Target, cell division protein ZapA from Synergistaceae: MDEAREIRSLGDGRYTFWIGRGRYTLSTKIDSARFIRIVEDAGALVEAFPQNLGQDERLVLALLALENRVEELNDKIDALTEKFGAGGDGR

Starting antibody Fv: VH: EVQLVESGPGLVKPSETLSLTCTVSRFINSGYQWTWIRQPPGKGLEWIGGIYGTGLTFYSSWAKSRVTISVDTSKNQFSLKLSSVTAADTAVYYCARKGPSYDGGGPGIALWGQGTLVTVSS VL: DIQMTQSPSSLSASVGDRVTITCQSIKSGSYIDVGWYQQKPGKAPKLLIYEASNLQSGVPSRFSGSGSGTDFTLTISSLQPEDFATYYCAGLDFISLTTTFGQGTKVEIK

Modelled complex:
């Protein structure tokens, strides 16, 4: 495994990391463990697509897959709201 | 060399929960998808779902209401729970690993366990 | 989820024959990816082809994959005795990230 692909802390909330073929650096106040999980999830989504696709195409597909996942979570929330008979239901 | 081994009860009663564990001989990496596939006797393969080492999950549409896949990276294990089983859930269950696009085998499911038969019967 | 339809469901062939198996997605579009798997009785499936046309390491060069969009093909250029097995395509839907296997094609000795 190429260690150059691991997320690295540069200190003071700065990180460098890879998403697909792109290397990025940014600062965040998000908890370190949480931020690393976010980056790993984003990278895993992008790397689910074939290598013959361009970086921009893989990023767009990952964004769409994530938005679809959000829709699925919203469907779950709606089902739970309906199941428990919340009185304010027009949501 | 990475190996996957399924374990769990071979017999489950109708309406109960089928529970299986896959033990991975090496680390569970966050870049791989750890998957469950089943095959009813004499029938084809059916993908159930998968999980990444971070806990991010994806399921087939039929599985979303009945299946929970989970991972314990400290034990190098991931698991399958399938609720409210019927005879239709009788199958050989495989755990497997799907690689990231930069790995050998790309996003294919290149590594499979031997499979374990689970029978749903009263 | 996408649906993958394989054709034929079974075939009989002799050693040395060229064998072609097709897989067609029900949903149209360029946003699926296809893999091909071989399975022998009592064994787990084995990955042959990934990303529609890439040969997996250790798989003989007589196996090849092609196709795009909704139509995909596995070809065995010269069938060998060890190739009598059941073959599955699997399609990945890029939006849901779900996989669907075709129903399988059994290749039998004539």
């Amino acid at each position: 495994m190429d260690e150059a692909r691991e997320i690295r802390s540069l200190g003071d909330g700065r990180y460098t990391f890879w998403i697909g073929r792109g290397r990025y650096t940014l600062s965040t106040k998000i908890d370190s463990a949480r931020f690393i999980r976010i980056v790993e999830d984003a990278g895993a989504l992008v790397e689910a697509f074939p290598q013959n696709l361009g970086q921009d195409e893989r990023l767009v597909l990952a964004l769409l897959a994530l938005e679809n996942r959000v829709e699925e979570l919203n469907d779950k929330i709606d089902a739970l709201t309906e199941k428990f008979g919340a009185g304010g239901d027009g949501r | 060399e990475v190996q996957l081994v399924e374990s769990g009860p071979g017999l489950v009663k109708p309406s109960e929960t089928l529970s299986l564990t896959c033990t991975v001989s090496r680390f569970i990496n966050s870049g791989y998808q750890w998957t469950w596939i089943r095959q009813p006797p004499g029938k084809g393969l059916e993908w159930i779902g998968g999980i990444y080492g971070t806990g991010l999950t994806f399921y087939s549409s039929w599985a979303k209401s009945r299946v929970t896949i989970s991972v314990d990276t400290s034990k190098n294990q991931f698991s399958l729970k399938l609720s409210s089983v019927t005879a239709a859930d009788t199958a050989v269950y495989y755990c497997a690993r799907k690689g990231p696009s930069y790995d050998g085998g790309g996003p294919g499911i290149a590594l499979w366990g031997q499979g374990t038969l689970v029978t749903v019967s009263s | 989820d996408i649906q993958m339809t394989q054709s034929p469901s079974s075939l009989s062939a002799s050693v040395g024959d060229r064998v072609t198996i097709t897989c067609q997605s029900i949903k149209s579009g360029s946003y699926i990816d296809v893999g091909w798997y071989q399975q022998k009785p009592g064994k787990a499936p084995k990955l042959l082809i990934y990303e529609a046309s890439n040969l997996q390491s250790g798989v003989p060069s007589r196996f090849s994959g092609s196709g795009s969009g909704t139509d995909f093909t596995l070809t065995i250029s010269s069938l060998q005795p060890e190739d009598f097995a059941t073959y599955y395509c699997a399609g990945l839907d890029f939006i849901s990230l779900t996989t669907t296997f075709g129903q399988g094609t059994k290749v039998e000795i004539k």

The site is largely helical, running from Arg37 to Ala48 and from Arg58 to Lys76, with a loop at Phe49 to Leu53 in between. Binder residues are marked HC (heavy chain) or LC (light chain) and numbered sequentially along each chain; unmarked residues are the target's. All structures and binding effects here come from computation rather than measurement. The starting Fv serves as the first lead.

## Step 1: CDR-H2 and CDR-L3

Carrying HC Tyr52Asp/Thr54Ile and LC Leu97Phe, the complex is predicted to be far less stable than the current lead. In the lead, HC Tyr52 rests on Ala44, HC Thr54 hydrogen-bonds to Asp41, and LC Leu97 contacts Phe49 and Ala65. The variant has no reliable pose, though a new carboxylate near Glu40 and Asp41 is one plausible liability.

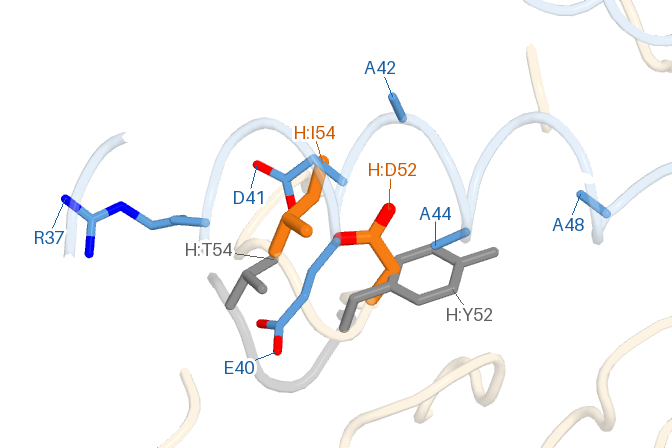
HC Thr54Ile/Tyr52Asp near Glu40, Asp41 and Ala44, with the variant laid onto the earlier pose, old side chains gray, new ones orange and target residues blue. Throughout, dashed lines are the polar contacts of just the one model drawn; the text goes by what most predictions agree on, which may be fewer bonds.

## Step 2: Light-chain loops

In the LC Tyr31Asn/Asp33Thr/Leu97Met variant, predicted binding is about as strong as in the current lead. LC Asn31 gives up the contact with Leu61, LC Thr33 still sits on Pro50, and flexible LC Met97 adds Leu45 to Phe49 and Ala65. Gains and losses may cancel, and the lead stays.

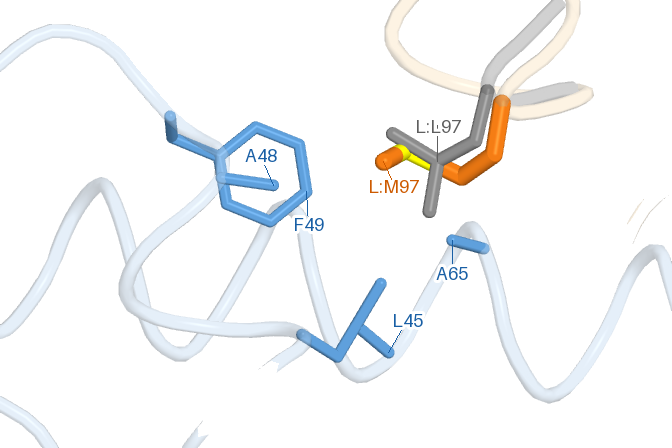
LC Leu97Met with Leu45, Phe49 and Ala65.

## Step 3: HC position 54

On its own, HC Thr54Ile reduces predicted binding. Threonine lies against Arg37, Glu40 and Asp41, hydrogen-bonding to the last; isoleucine keeps only Arg37. Despite new hydrophobic contacts elsewhere, this charged patch appears to prefer the smaller, polar side chain.

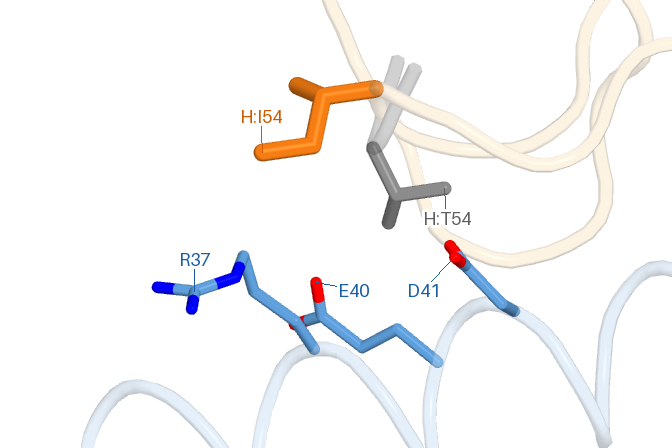
HC Thr54Ile beside Arg37, Glu40 and Asp41.

## Step 4: CDR-H3 prolines and CDR-L1

The computed consequence of HC Pro100Asn/Pro107Phe with LC Tyr31Arg is weakened binding. HC Phe107 settles on Ala48, and LC Arg31 trades Leu61 for a salt bridge with Glu57. However, HC Leu56 and HC Phe58 leave Leu45, and HC Tyr102 leaves Glu47. Removing two prolines may also loosen CDR-H3.

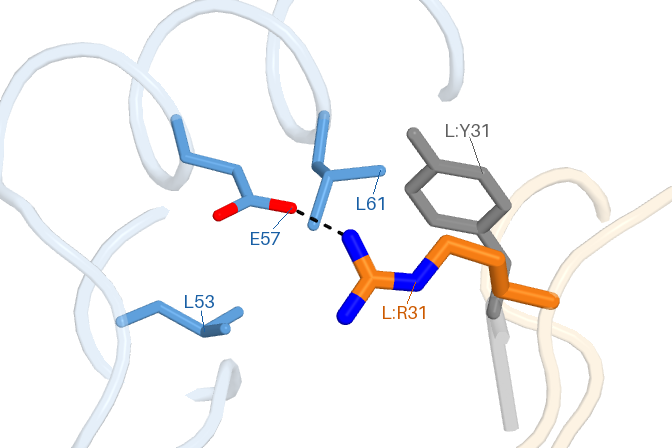
LC Tyr31Arg near Glu57 and Leu61.

## Step 5: LC position 31

Set against the current lead, LC Tyr31Phe is expected to bind about equally well. Without the hydroxyl, the ring no longer holds steadily to Leu61, which suggests that this contact contributes little. The lead is unchanged.

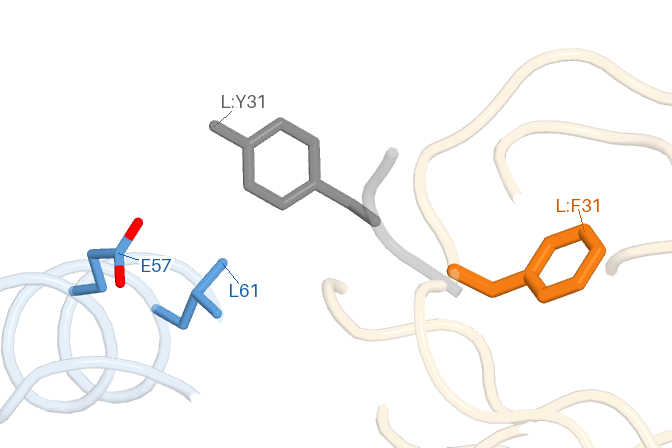
LC Tyr31Phe near Glu57 and Leu61.

## Step 6: CDR-H1 and CDR-L2

Carrying HC Tyr32Ile and LC Glu51Gln, the binder forms a weaker modelled interaction than the current lead. HC Ile32 only grazes Asp41 and Ala44, where tyrosine had no stable contact. LC Gln51 stays on Pro50 but moves its hydrogen bond from the backbone of target Gln51 to that of Phe49. HC Ser101 also loses its backbone pairing with Glu47, a possible cost of either edit.

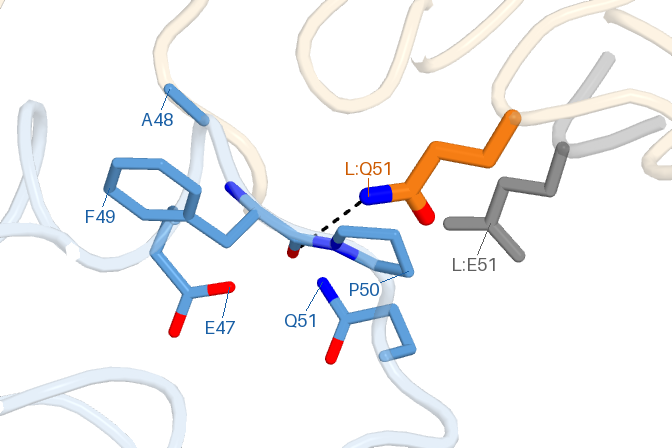
LC Glu51Gln beside Phe49, Pro50 and Gln51.

## Step 7: CDR-H2 and CDR-H3

With HC Thr57Ala/Tyr102Pro/Pro107Leu, the complex appears less stable in the model than the current lead. HC Leu107 gains Ala48, Phe49 and Pro50, but HC Ala57 loses the backbone hydrogen bond to Arg69, and HC Pro102 abandons Arg5 and Glu47. Neighboring HC Ser101 loses hydrogen bonds to Glu47 and Gln51, probably outweighing the added packing.

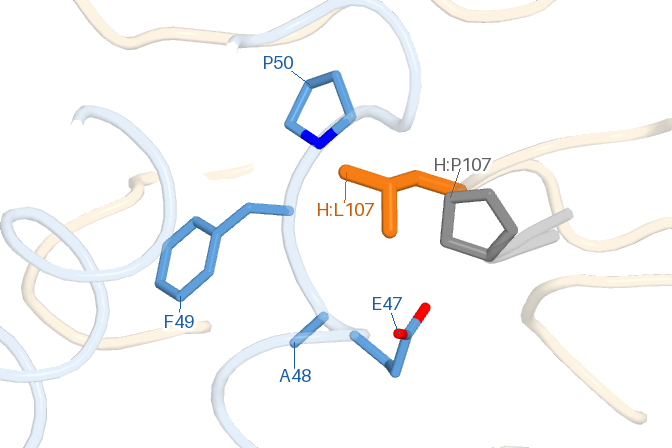
HC Pro107Leu with Ala48, Phe49 and Pro50.

## Step 8: HC positions 56 and 101

In the HC Leu56Val/Ser101Tyr variant, predicted binding is far weaker than in the current lead, and no dependable pose emerges. In the lead, HC Leu56 covers Asp41 and Leu45, while HC Ser101 hydrogen-bonds to Glu47, Gln51 and Arg58. Tyrosine may be too bulky for that network, and valine may fall short of its partners.

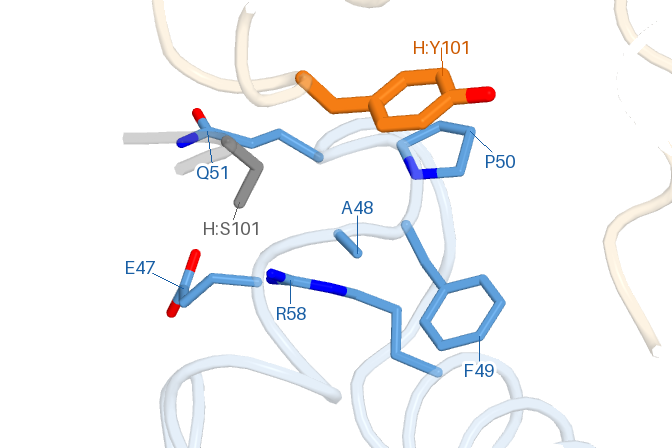
HC Ser101Tyr among Glu47, Gln51 and Arg58.

## Step 9: CDR-H1, CDR-H3 and CDR-L3

Together, HC Ser30Gly/Ser101Arg and LC Leu92Gly sharply reduce predicted binding, leaving the pose uncertain. The glycines remove side chains that meet Glu40 and brush Ala48, respectively. Arginine might complement Glu47, but it also brings bulk and positive charge near Arg58. As in step 8, losing the compact serine is a suspect, though never tested alone.

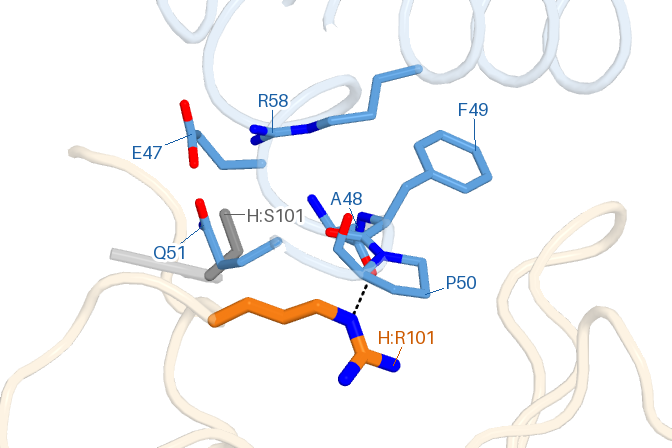
HC Ser101Arg among Glu47, Gln51 and Arg58.

## Step 10: HC position 31

The predicted consequence of HC Gly31Arg is strengthened binding. Glycine makes no lasting contact, whereas arginine lies across Gly43 and Ala44 and hydrogen-bonds to the Trp18 backbone. Reaching this unused surface seems to outweigh the loss of HC Ser101's backbone hydrogen bond to Gln51. This variant becomes the current lead.

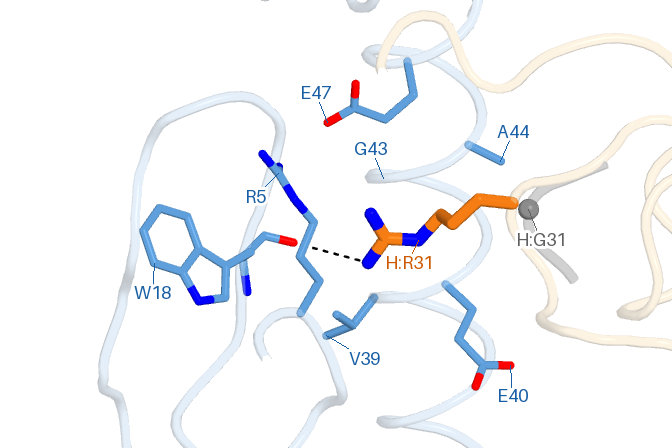
HC Gly31Arg with Trp18, Gly43 and Ala44.

## Step 11: HC positions 52 and 107

Next to the current lead, HC Tyr52Asn/Pro107Tyr is expected to bind far more weakly, and it cannot be placed with confidence. The edits remove a ring from Ala44 and put a bulky side chain where proline now meets Pro50. Either could be responsible, although step 1 also pairs a small polar residue at HC 52 with a large drop.

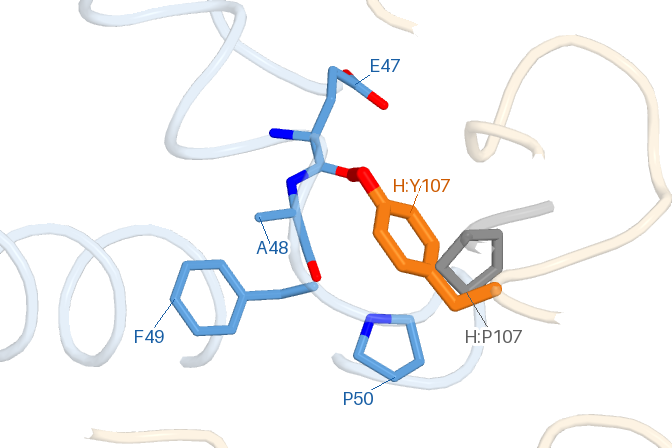
HC Pro107Tyr near Ala48, Phe49 and Pro50.

## Step 12: CDR-L3

Carrying LC Phe94Gln/Ile95Asn, the binder forms a far weaker predicted interaction than the current lead, with no trustworthy pose. In the lead, LC Phe94 nestles among Phe49, Pro50, Leu53 and Leu61, and LC Ile95 lies on Leu64 and Asn68. Polar amides are likely poor substitutes on this mostly hydrophobic surface.

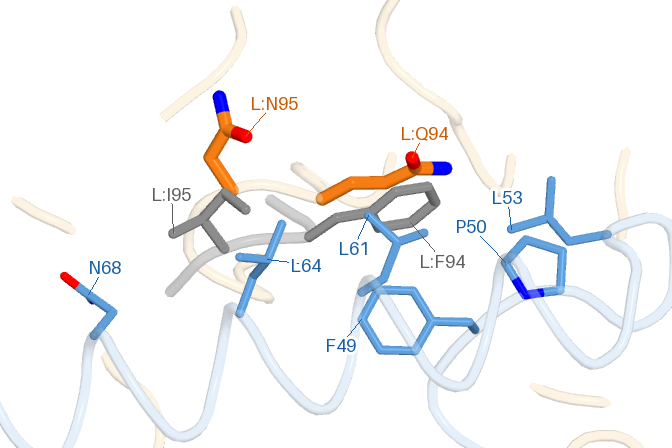
LC Phe94Gln/Ile95Asn with Phe49, Pro50, Leu61 and Leu64.

## Step 13: CDR-H1, CDR-H2 and CDR-L1

With HC Asn29Gly/Thr57Asp and LC Tyr31Phe, the modelled complex is more stable than the current lead. HC Asp57 keeps the backbone hydrogen bond to Arg69 and turns a further hydrogen bond into a salt bridge. HC Arg31 also pairs with Glu40. HC 29 and LC 31 remain marginal, skimming Asp2 and Leu61, so charge pairing is the likeliest explanation, though it is not isolated. All three edits carry forward.

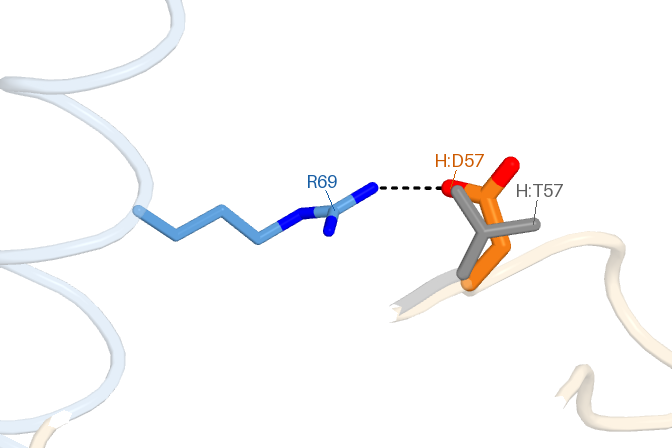
HC Thr57Asp beside Arg69.

## Step 14: CDR-H2 and LC position 95

In the HC Tyr52Phe/Leu56Pro and LC Ile95Asn variant, computed binding is far weaker than in the current lead. HC Phe52 extends from Ala44 to Leu45 and Ala48, but HC Pro56 exchanges Leu45 and Arg69 for Leu66, and LC Asn95 lets go of Leu64 and Asn68. The lost packing probably dominates, despite new backbone hydrogen bonds to Asp41.

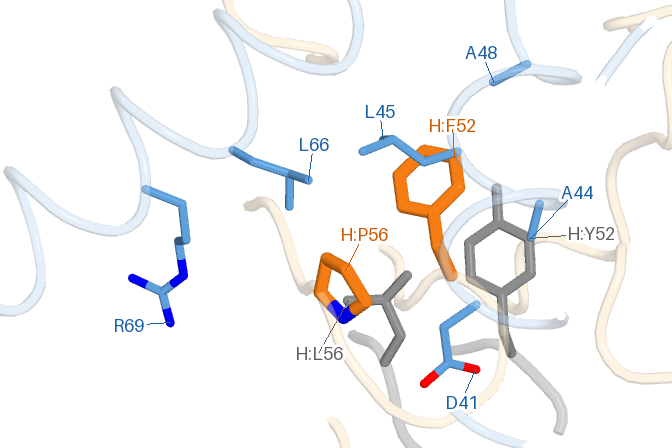
HC Leu56Pro/Tyr52Phe with Asp41, Ala44, Leu45 and Arg69.

## Step 15: HC positions 29 and 57, LC position 94

What HC Gly29Ser/Asp57Ala with LC Phe94Leu does is greatly reduce predicted binding. HC Ala57 retains the backbone hydrogen bond to Arg69 but cannot form the salt bridge, and LC Leu94 no longer reaches Leu53. HC Ser29 makes no stable contact, while nearby HC Arg31 loses Trp18, Glu40 and Gly43. Any of these losses could contribute.

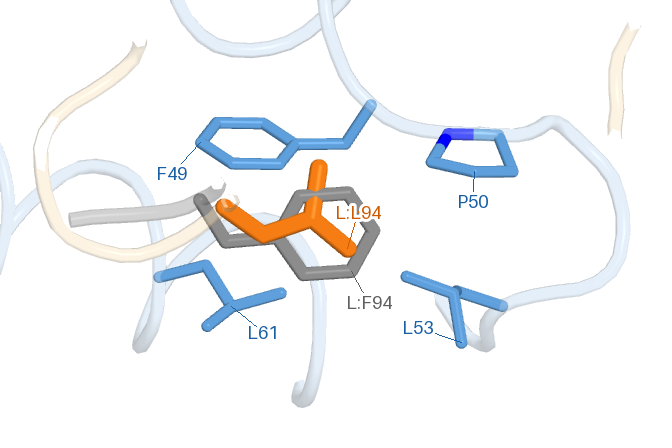
LC Phe94Leu with Phe49, Pro50, Leu53 and Leu61.

## Step 16: HC position 55 and LC position 97

The computed consequence of HC Gly55Arg with LC Leu97Met is strengthened binding, and both are kept. Where glycine had no steady partner, HC Arg55 lies against Arg37, despite their like charges, and its backbone hydrogen-bonds to Arg69. LC Met97 again adds Leu45. HC Tyr52 gains Ala48, and HC Phe58 replaces HC Leu56 on Leu45. Broader packing may offset the loss of HC Thr54's hydrogen bond to Asp41, but neither edit can be credited alone.

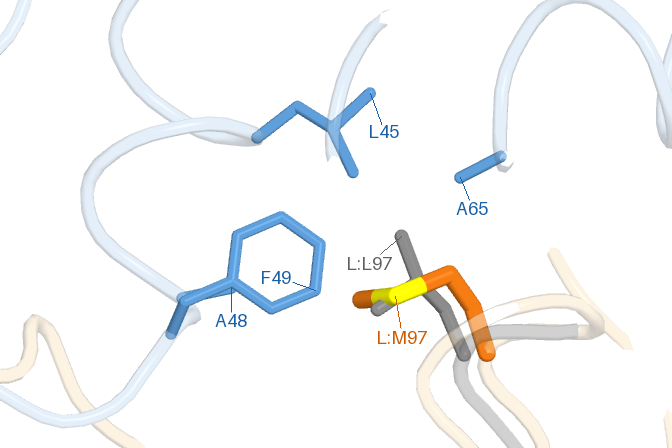
LC Leu97Met with Leu45, Phe49 and Ala65.

## What the target wants

The best design carries HC Asn29Gly/Gly31Arg/Gly55Arg/Thr57Asp and LC Tyr31Phe/Leu97Met. It has a confidently modelled interface and is predicted to bind far better than the start.

Final design: VH: EVQLVESGPGLVKPSETLSLTCTVSRFIGSRYQWTWIRQPPGKGLEWIGGIYGTRLDFYSSWAKSRVTISVDTSKNQFSLKLSSVTAADTAVYYCARKGPSYDGGGPGIALWGQGTLVTVSS VL: DIQMTQSPSSLSASVGDRVTITCQSIKSGSFIDVGWYQQKPGKAPKLLIYEASNLQSGVPSRFSGSGSGTDFTLTISSLQPEDFATYYCAGLDFISMTTTFGQGTKVEIK

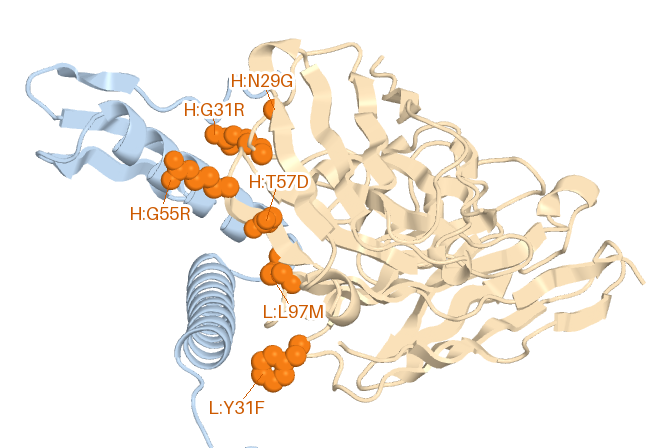
The whole final complex, with the target pale blue, the binder pale orange and side chains that differ from the start as orange spheres.

The predictions favor nonpolar coverage of the site's middle: an aromatic at LC 94 on Phe49, Pro50 and Leu61, isoleucine at LC 95 on Leu64, and methionine or leucine at LC 97 on Phe49 and Ala65. Rings at HC 52 and HC 58 cover Ala44, Ala48 and Leu45, with HC Leu56 alongside on Asp41 and Arg69.

Around that core, they favor matched polar groups: small HC Ser101 bonding to Glu47 with HC Tyr102 beside it, LC Glu51 at the Gln51 backbone, HC Asp57 against Arg69, and HC Lys64 against Glu72. Arginine at HC 31 is the only edit shown to improve the prediction alone, although it is not among the final model's main contacts. LC 31 appears comparatively tolerant.

The predictions argue against isoleucine at HC 54 and, less directly because these edits come in groups, against bulk at HC 101 or HC 107, new prolines at HC 56 or HC 102, and small polar replacements at HC 52, LC 94 or LC 95.